Interviewer: The target is a bacterial AMP-binding enzyme C-terminal domain-containing protein.

Target sequence: MIISGSENIYPKEVEEVLYRHPAVQDAAVFGIPDEKWGESVCAAIVLKPGASASETDIVEFCRANLAGYKKPRMVKFMDAMPRTSIGKIAKAELREPYWRGSGRKI

Starting binder: MSLREIRRLRREIRRIIREIRRNGFQRRQLRQIRRTARQMTRLVVRRPRLRNELQDARDDVDPDSPQSYYNFFRLQRRIVREVIRELLQ

Computed backbone of the complex, before any changes:
């Protein structure tokens, strides 16, 4: 659950839409710190071999299939997803760069 | 967060858990979960292991499962108890 302003955004709902995109092999959705909204939606994407899609393509696909506030505000393209020993996507590793400096503001 | 604020957060979470047990899950908990989750994020921001645990548990909340909200409030209670225990050492 991502908390953006007064909205609850559920990563599973956004991920399910992203998995319908013809160029997407893997998708992971998580919250990142946002000065304006508290948190915002980030999508990590692995494209299918030989496929191409821009950040704009991914965002517009989400806009067409979800309420606008649920669309990613950032897309990160990855060669592979980090995974735990049981094969689950390791979202902690994906979040780490965005959160490690948070909380240093007064 | 001060120890006083952390104890207040624990009391609020306990109250919400009791409300759900007595009355079932109701729409007001949707606002309550945002409020407590923000306070929990402040609590764990400099505790990476607890932050990761909280964030993973938040991502498992399912809007179609009232039980998943209740389970998340119980996780918040456990984390707050752990932080209080740490601070009282």
């Amino acid at each position: 659950m991502i908390i953006s302003g007064s909205e609850n955004i559920y990563p599973k709902e956004v991920e399910e839409v992203l998995y319908r995109h013809p160029a997407v092999q893997d998708a992971a959705v998580f919250g990142i710190p946002d000065e304006k909204w508290g948190e915002s939606v980030c999508a990590a994407i692995v494209l299918k071999p030989g496929a191409s899609a821009s950040e704009t393509d991914i965002v517009e696909f989400c806009r067409a299939n979800l309420a606008g506030y649920k669309k990613p505000r950032m897309v990160k393209f990855m060669d592979a997803m980090p995974r735990t020993s049981i094969g689950k996507i390791a979202k902690a590793e994906l979040r780490e760069p965005y959160w490690r400096g948070s909380g240093r503001k007064i | 967060m001060s120890l006083r604020e952390i104890r207040r957060l624990r009391r609020e979470i306990r109250r919400i858990i009791r409300e759900i047990r007595r009355n079932g899950f109701q729409r007001r908990q949707l606002r309550q979960i945002r409020r407590t989750a923000r306070q929990m994020t402040r609590l764990v921001v400099r505790r990476p292991r607890l932050r990761n645990e909280l964030q993973d548990a938040r991502d498992d909340v399912d809007p179609d499962s009232p039980q998943s909200y209740y389970n998340f409030f119980r996780l918040q209670r456990r984390i707050v108890r752990e932080v209080i225990r740490e601070l009282l050492q």

Designer: Every structure and binding outcome here is computed, not measured.

Interviewer: The first change is Q76E, at a helix 4 position with no steady target contact. Worth it?

Designer: Probably, yes. A gain in binding is predicted, so it becomes the running best. E76 makes no steady contact either, and small shifts elsewhere don't explain the gain.

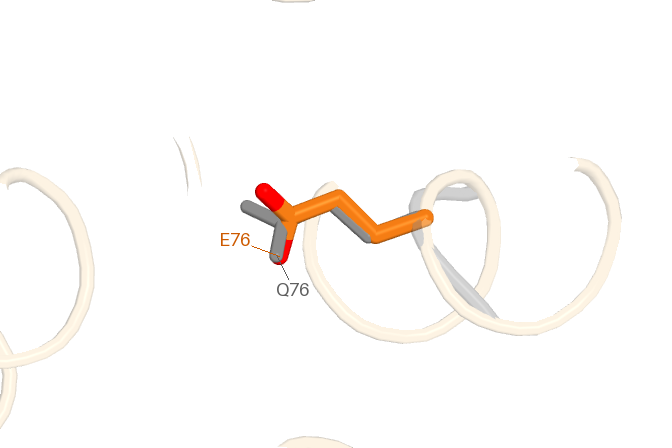
Q76E, with the old side chain gray and the new orange; target residues, blue in other close-ups, are too distant to appear. Dashes in these pictures mark polar contacts in a single prediction; the text follows the consensus of the predictions, so the two can differ.

Interviewer: Next is M1L/I33L/R51Q/D56N. Binder M1 has no steady contact, I33 and R51 rest against target M1 and W99, and D56 salt-bridges target R95. A downgrade?

Designer: Yes, a large predicted downgrade. L33 keeps its contact, but Q51 only grazes W99 and N56 merely hydrogen-bonds R95. Losing the charge pair may contribute.

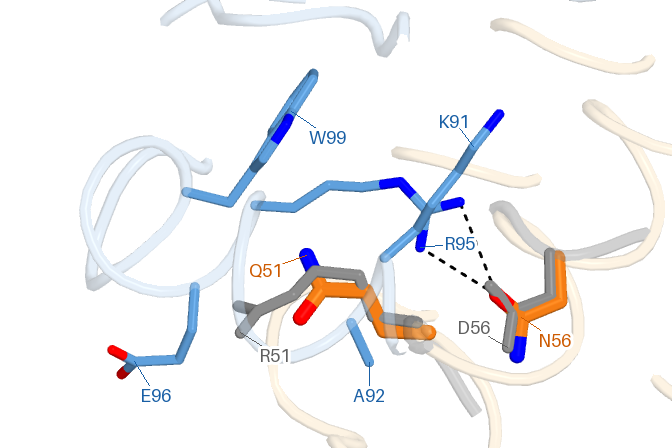
D56N/R51Q near target R95, E96 and W99.

Interviewer: Binder D59 salt-bridges target K91 and R95, R46 and P63 touch target G103 and Y10, and R42 has no steady partner. True or false: R42K/R46H/D59L/P63T weakens binding.

Designer: True, it is predicted to be much weaker, with no reliable bound arrangement. Removing the acid between two basic residues is one plausible cause.

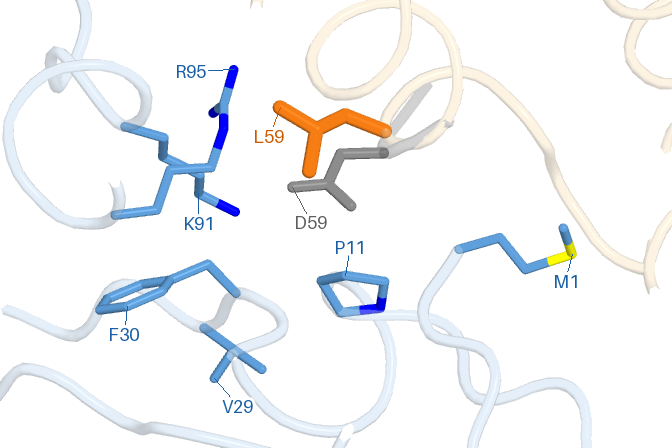
D59L near target P11, K91 and R95.

Interviewer: How would A37S/R46L/R58K/D59P fare? Besides R46 and D59, it replaces A37, which grazes target I3, and R58, which hydrogen-bonds target M1 and salt-bridges target E39.

Designer: Likely far worse than the running best, and its placement is uncertain. Proline removes the acid and could distort helix 3, though no change is isolated.

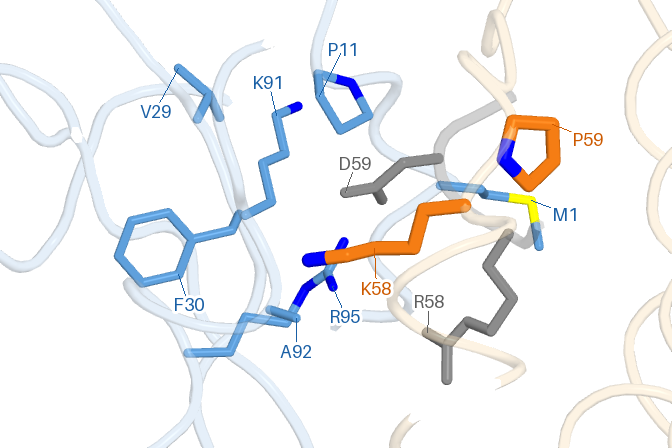
R58K/D59P laid onto the earlier pose, near target M1, K91 and R95.

Interviewer: In helix 2, binder L30 hydrogen-bonds target N8 through its backbone. Does L30P sacrifice binding strength?

Designer: Yes, a great deal in the prediction. P30 only brushes target M1, N8 and Y10, and binder Y69 loses its hydrogen bond to Y10. Proline's ring, which constrains the backbone and removes its amide hydrogen, probably spoils the local fit.

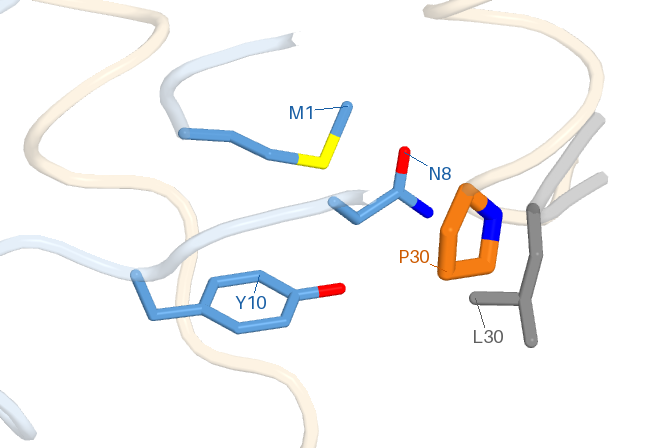
L30P near target M1, N8 and Y10.

Interviewer: R42W/D56Q/R58V/P63K replaces the unengaged R42 and the binder's partners for target R95, E39 and Y10. Worth it?

Designer: Probably not; binding is predicted to fall sharply, and no dependable pose emerges. Giving up two salt bridges from helix 3 could explain that.

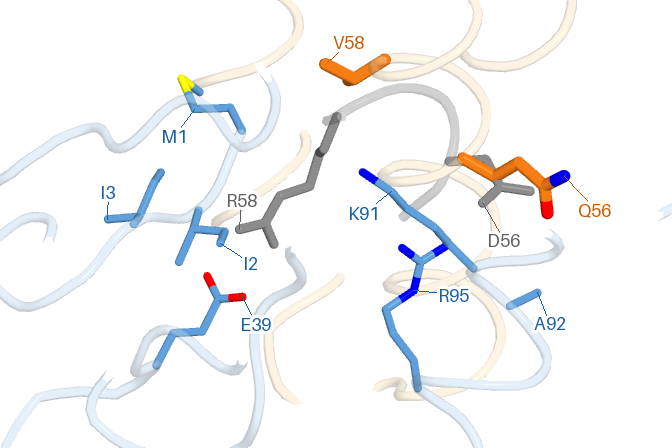
R58V/D56Q near target M1, E39 and R95.

Interviewer: Binder Q55 lies against target R95 and W99, Y69 hydrogen-bonds target Y10, and A37 and R42 touch little. Is A37E/R42W/Q55R/Y69R a downgrade?

Designer: Yes, a severe predicted one, with no trustworthy placement. Arginine at 55 might repel R95, but the four effects can't be separated.

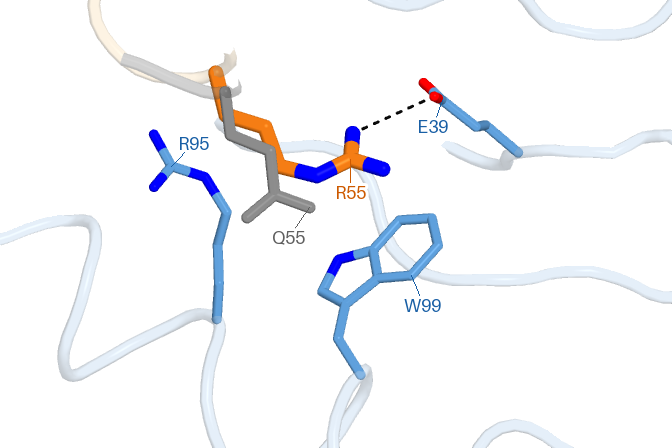
Q55R near target E39, R95 and W99.

Interviewer: Binder L30 bonds to target N8, V45 and R46 touch target G103, and R51 meets target W99. True or false: L30T/V45Q/R46G/R51H weakens binding.

Designer: True, by a wide predicted margin. T30 and H51 keep their contacts, but Q45 only skims the target's C-terminal loop and G46 lets go. That looser hold may outweigh a new salt bridge from binder D62 to target K12.

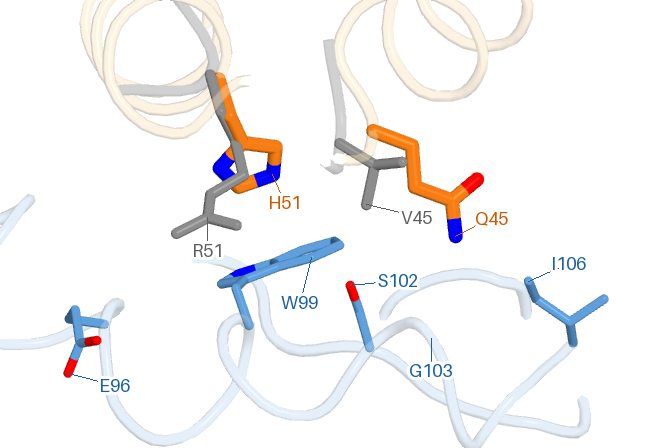
V45Q/R51H near target W99, S102 and G103.

Interviewer: How would L30F/I33L/R34Q/D59L fare? Binder L30 and I33 meet target N8 and M1, R34 lies across target I3, S6 and N8, and D59 pairs with target K91 and R95.

Designer: Likely much worse. Q34 keeps the hydrogen bonds but packs less widely. L59 nestles against target P11, F30 and K91 without salt bridges, suggesting that nonpolar contact is a poor substitute for charge here.

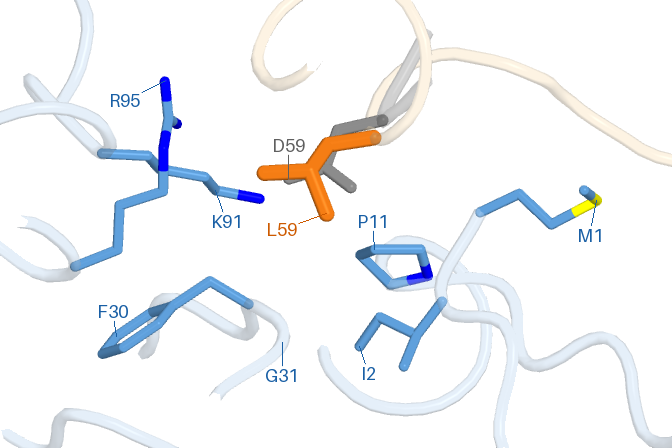
D59L near target P11, F30, K91 and R95.

Interviewer: Binder P63, in a loop, sits against target Y10. Does P63L sacrifice strength?

Designer: Yes, predicted strength drops. Leucine still touches Y10, so the contacts don't explain the loss.

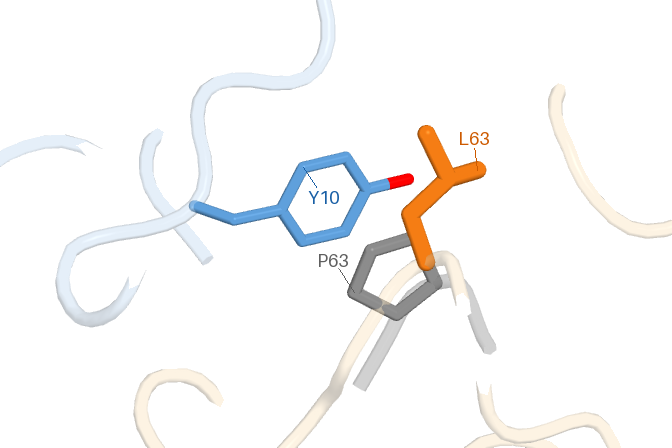
P63L beside target Y10.

Interviewer: Binder R58 bonds to target M1, touches target I3 and pairs with target E39. Is R58L alone worth it?

Designer: Probably not; a steep fall is predicted. L58 keeps the backbone-to-backbone bond with M1 and packs against it, but loses the other hydrogen bond, the I3 contact and the salt bridge. Arginine's reach and charged tip both appear useful.

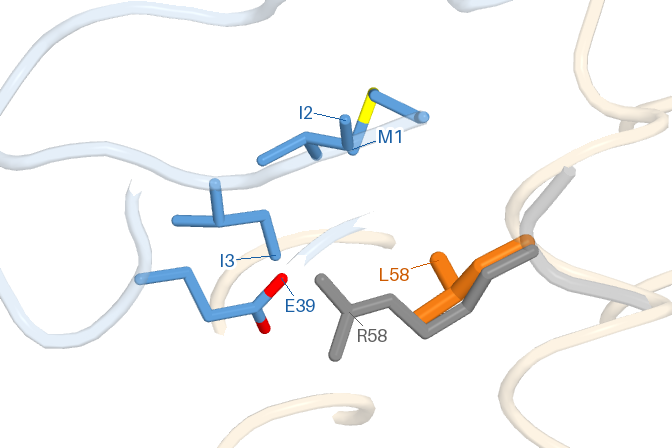
R58L near target M1, I3 and E39.

Interviewer: L30Y/R38H/R42N/R58Q revisits three positions and adds binder R38, which hydrogen-bonds the backbone of target G5. A downgrade?

Designer: Yes, a large one in the prediction. Q58 keeps the M1 hydrogen bonds but loses E39 and I3, as leucine does, and H38 leaves G5. Either loss could matter.

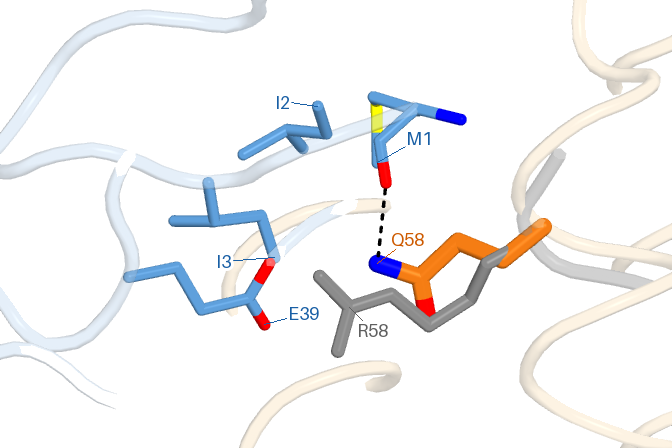
R58Q near target M1, I3 and E39.

Interviewer: Back to the binder's proline against target Y10. True or false: P63I weakens binding.

Designer: True, weaker binding is expected. Isoleucine also keeps the Y10 contact, so perhaps bulky, branched side chains sit awkwardly in this loop.

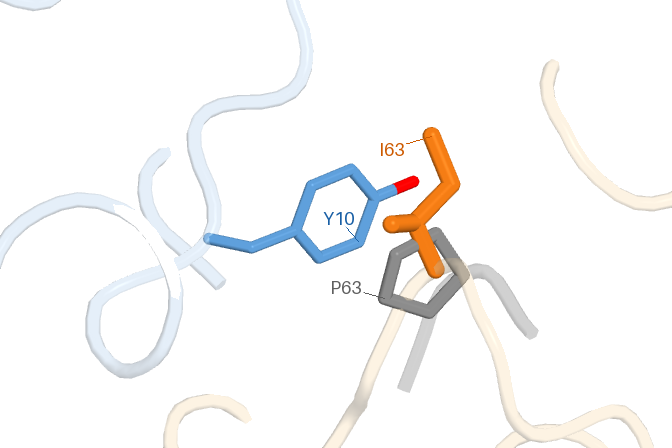
P63I beside target Y10.

Interviewer: Binder N52, in helix 3, touches target A92. How would N52L fare?

Designer: Likely far worse. L52 finds no steady partner, binder Q55 loses its backbone bond to target R95, and binder D59 loses its bonds to target M1 and K91. The change may unsettle how the helix sits.

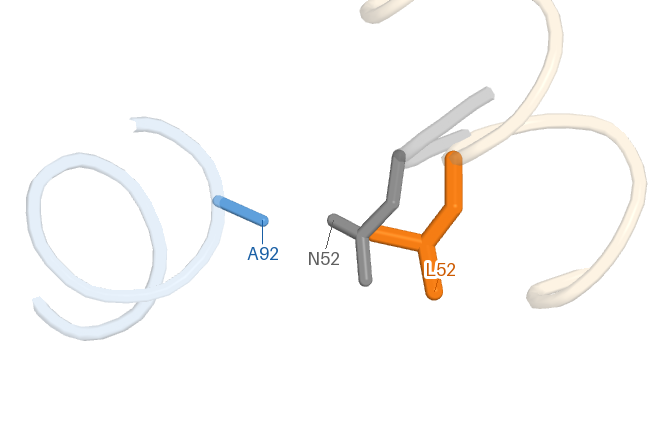
N52L beside target A92.

Interviewer: Binder D59 contacts target M1 and P11 as well as pairing with K91 and R95. Does D59R sacrifice strength?

Designer: Yes, predicted strength falls heavily, leaving no credible pose. A long positive side chain is probably repelled where the short acid was attracted.

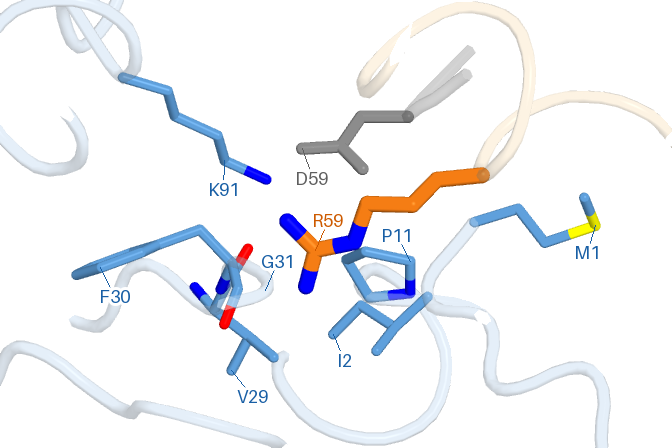
D59R laid onto the earlier pose, near target M1, P11 and K91.

Interviewer: Binder Q55 lies against target R95 and W99, with a backbone bond to R95. Is Q55F worth it?

Designer: Probably, yes. A gain is predicted, and it joins Q76E in the running best. F55 keeps the same partners, but an aromatic ring plausibly fits better against tryptophan and the flat face of arginine.

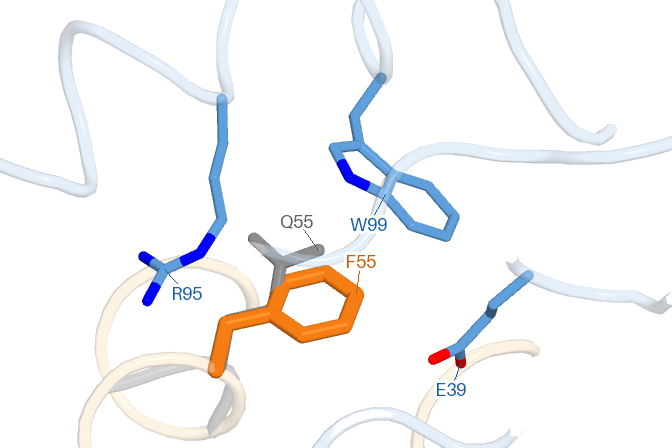
Q55F near target E39, R95 and W99.

Interviewer: Q26R/R42E/L43I/S68D changes four binder residues without steady target contacts. A downgrade?

Designer: No, a predicted upgrade, and all four carry forward. In helix 2, E42 grazes target R104 and I106, and I43 grazes I106. Binder V45, R46 and R47 gain contacts with target W99, K105 and I106 respectively, although D59 loses its bridge to target K91. Less positive charge may suit the target's basic tail, but no single change can take the credit.

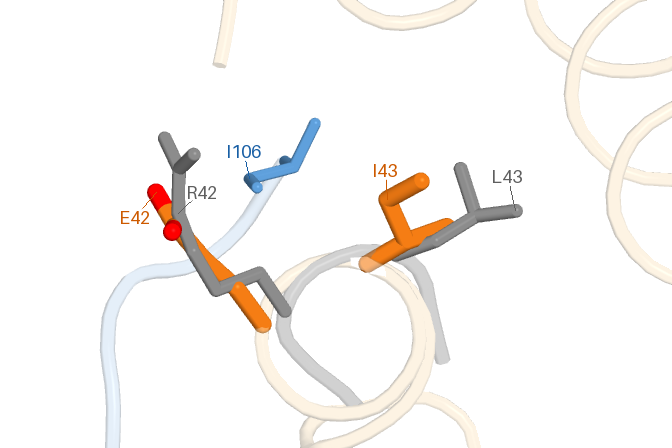
R42E/L43I near target I106.

Interviewer: Binder R46 now hydrogen-bonds the backbone of target G101, S102 and G103. Binder I6 grazes target I106, while I33 and T41 meet target M1 and W99. True or false: I6L/I33F/T41S/R46Q weakens binding.

Designer: True, it is predicted to be far weaker. F33 still meets M1, but Q46 only brushes target R104, and binder S41 and V45 no longer pack against W99. Releasing the tail and the tryptophan probably contributes.

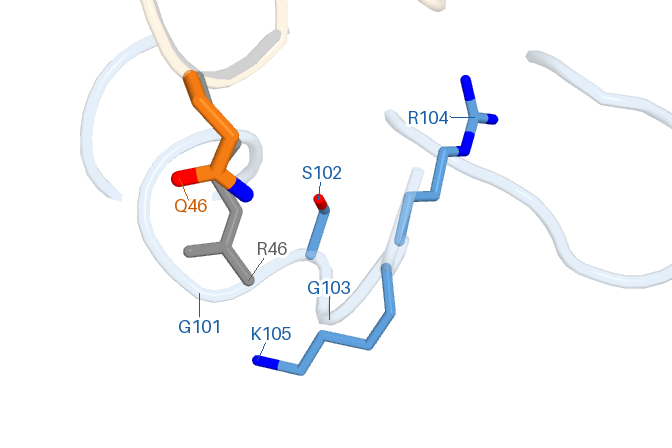
R46Q near target G101 through K105.

Interviewer: Binder P63 still rests on target Y10. How would P63A fare?

Designer: Likely on par with the running best, which keeps proline. Alanine maintains the Y10 contact, suggesting that compactness matters more here than the ring.

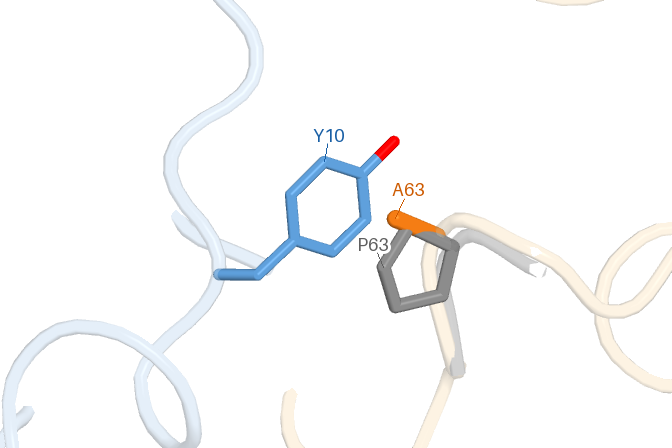
P63A beside target Y10.

Interviewer: Which design is best overall?

Designer: The one carrying Q26R/R42E/L43I/Q55F/S68D/Q76E. It is predicted to bind far better than the start, with a confidently modelled interface.

Its sequence: MSLREIRRLRREIRRIIREIRRNGFRRRQLRQIRRTARQMTEIVVRRPRLRNELFDARDDVDPDSPQDYYNFFRLERRIVREVIRELLQ

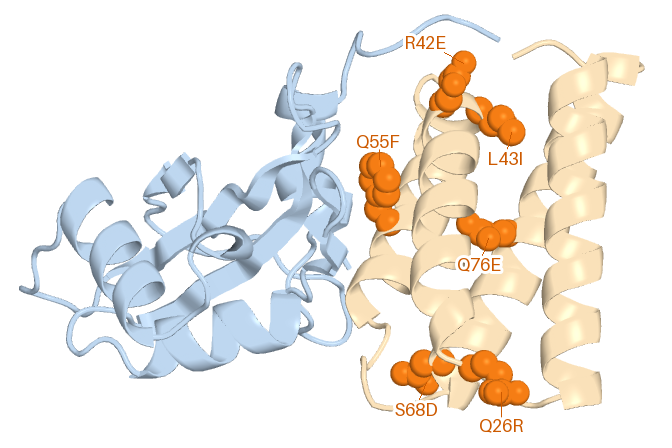
The final complex, with the target pale blue, the binder pale orange and side chains that differ from the start as orange spheres.

Interviewer: What does this target want from a binder?

Designer: The predictions favor a helix 3 with matching charges: arginine at 58 for target E39 and the M1 backbone, aspartate at 59 for target R95, and probably aspartate at 56 too. They favor phenylalanine at 55 against target R95 and W99, asparagine at 52 beside target A92, and a compact residue at 63 against target Y10.

Binder R34 and R38 hydrogen-bond the target stretch from G5 to N8, and R46 holds the target's tail. Those arginines look worth keeping, though that evidence comes from combined changes. The predictions disfavor proline at 30, leucine at 52, bulky branched residues at 63, and removing or reversing the charges that pair helix 3 with the target.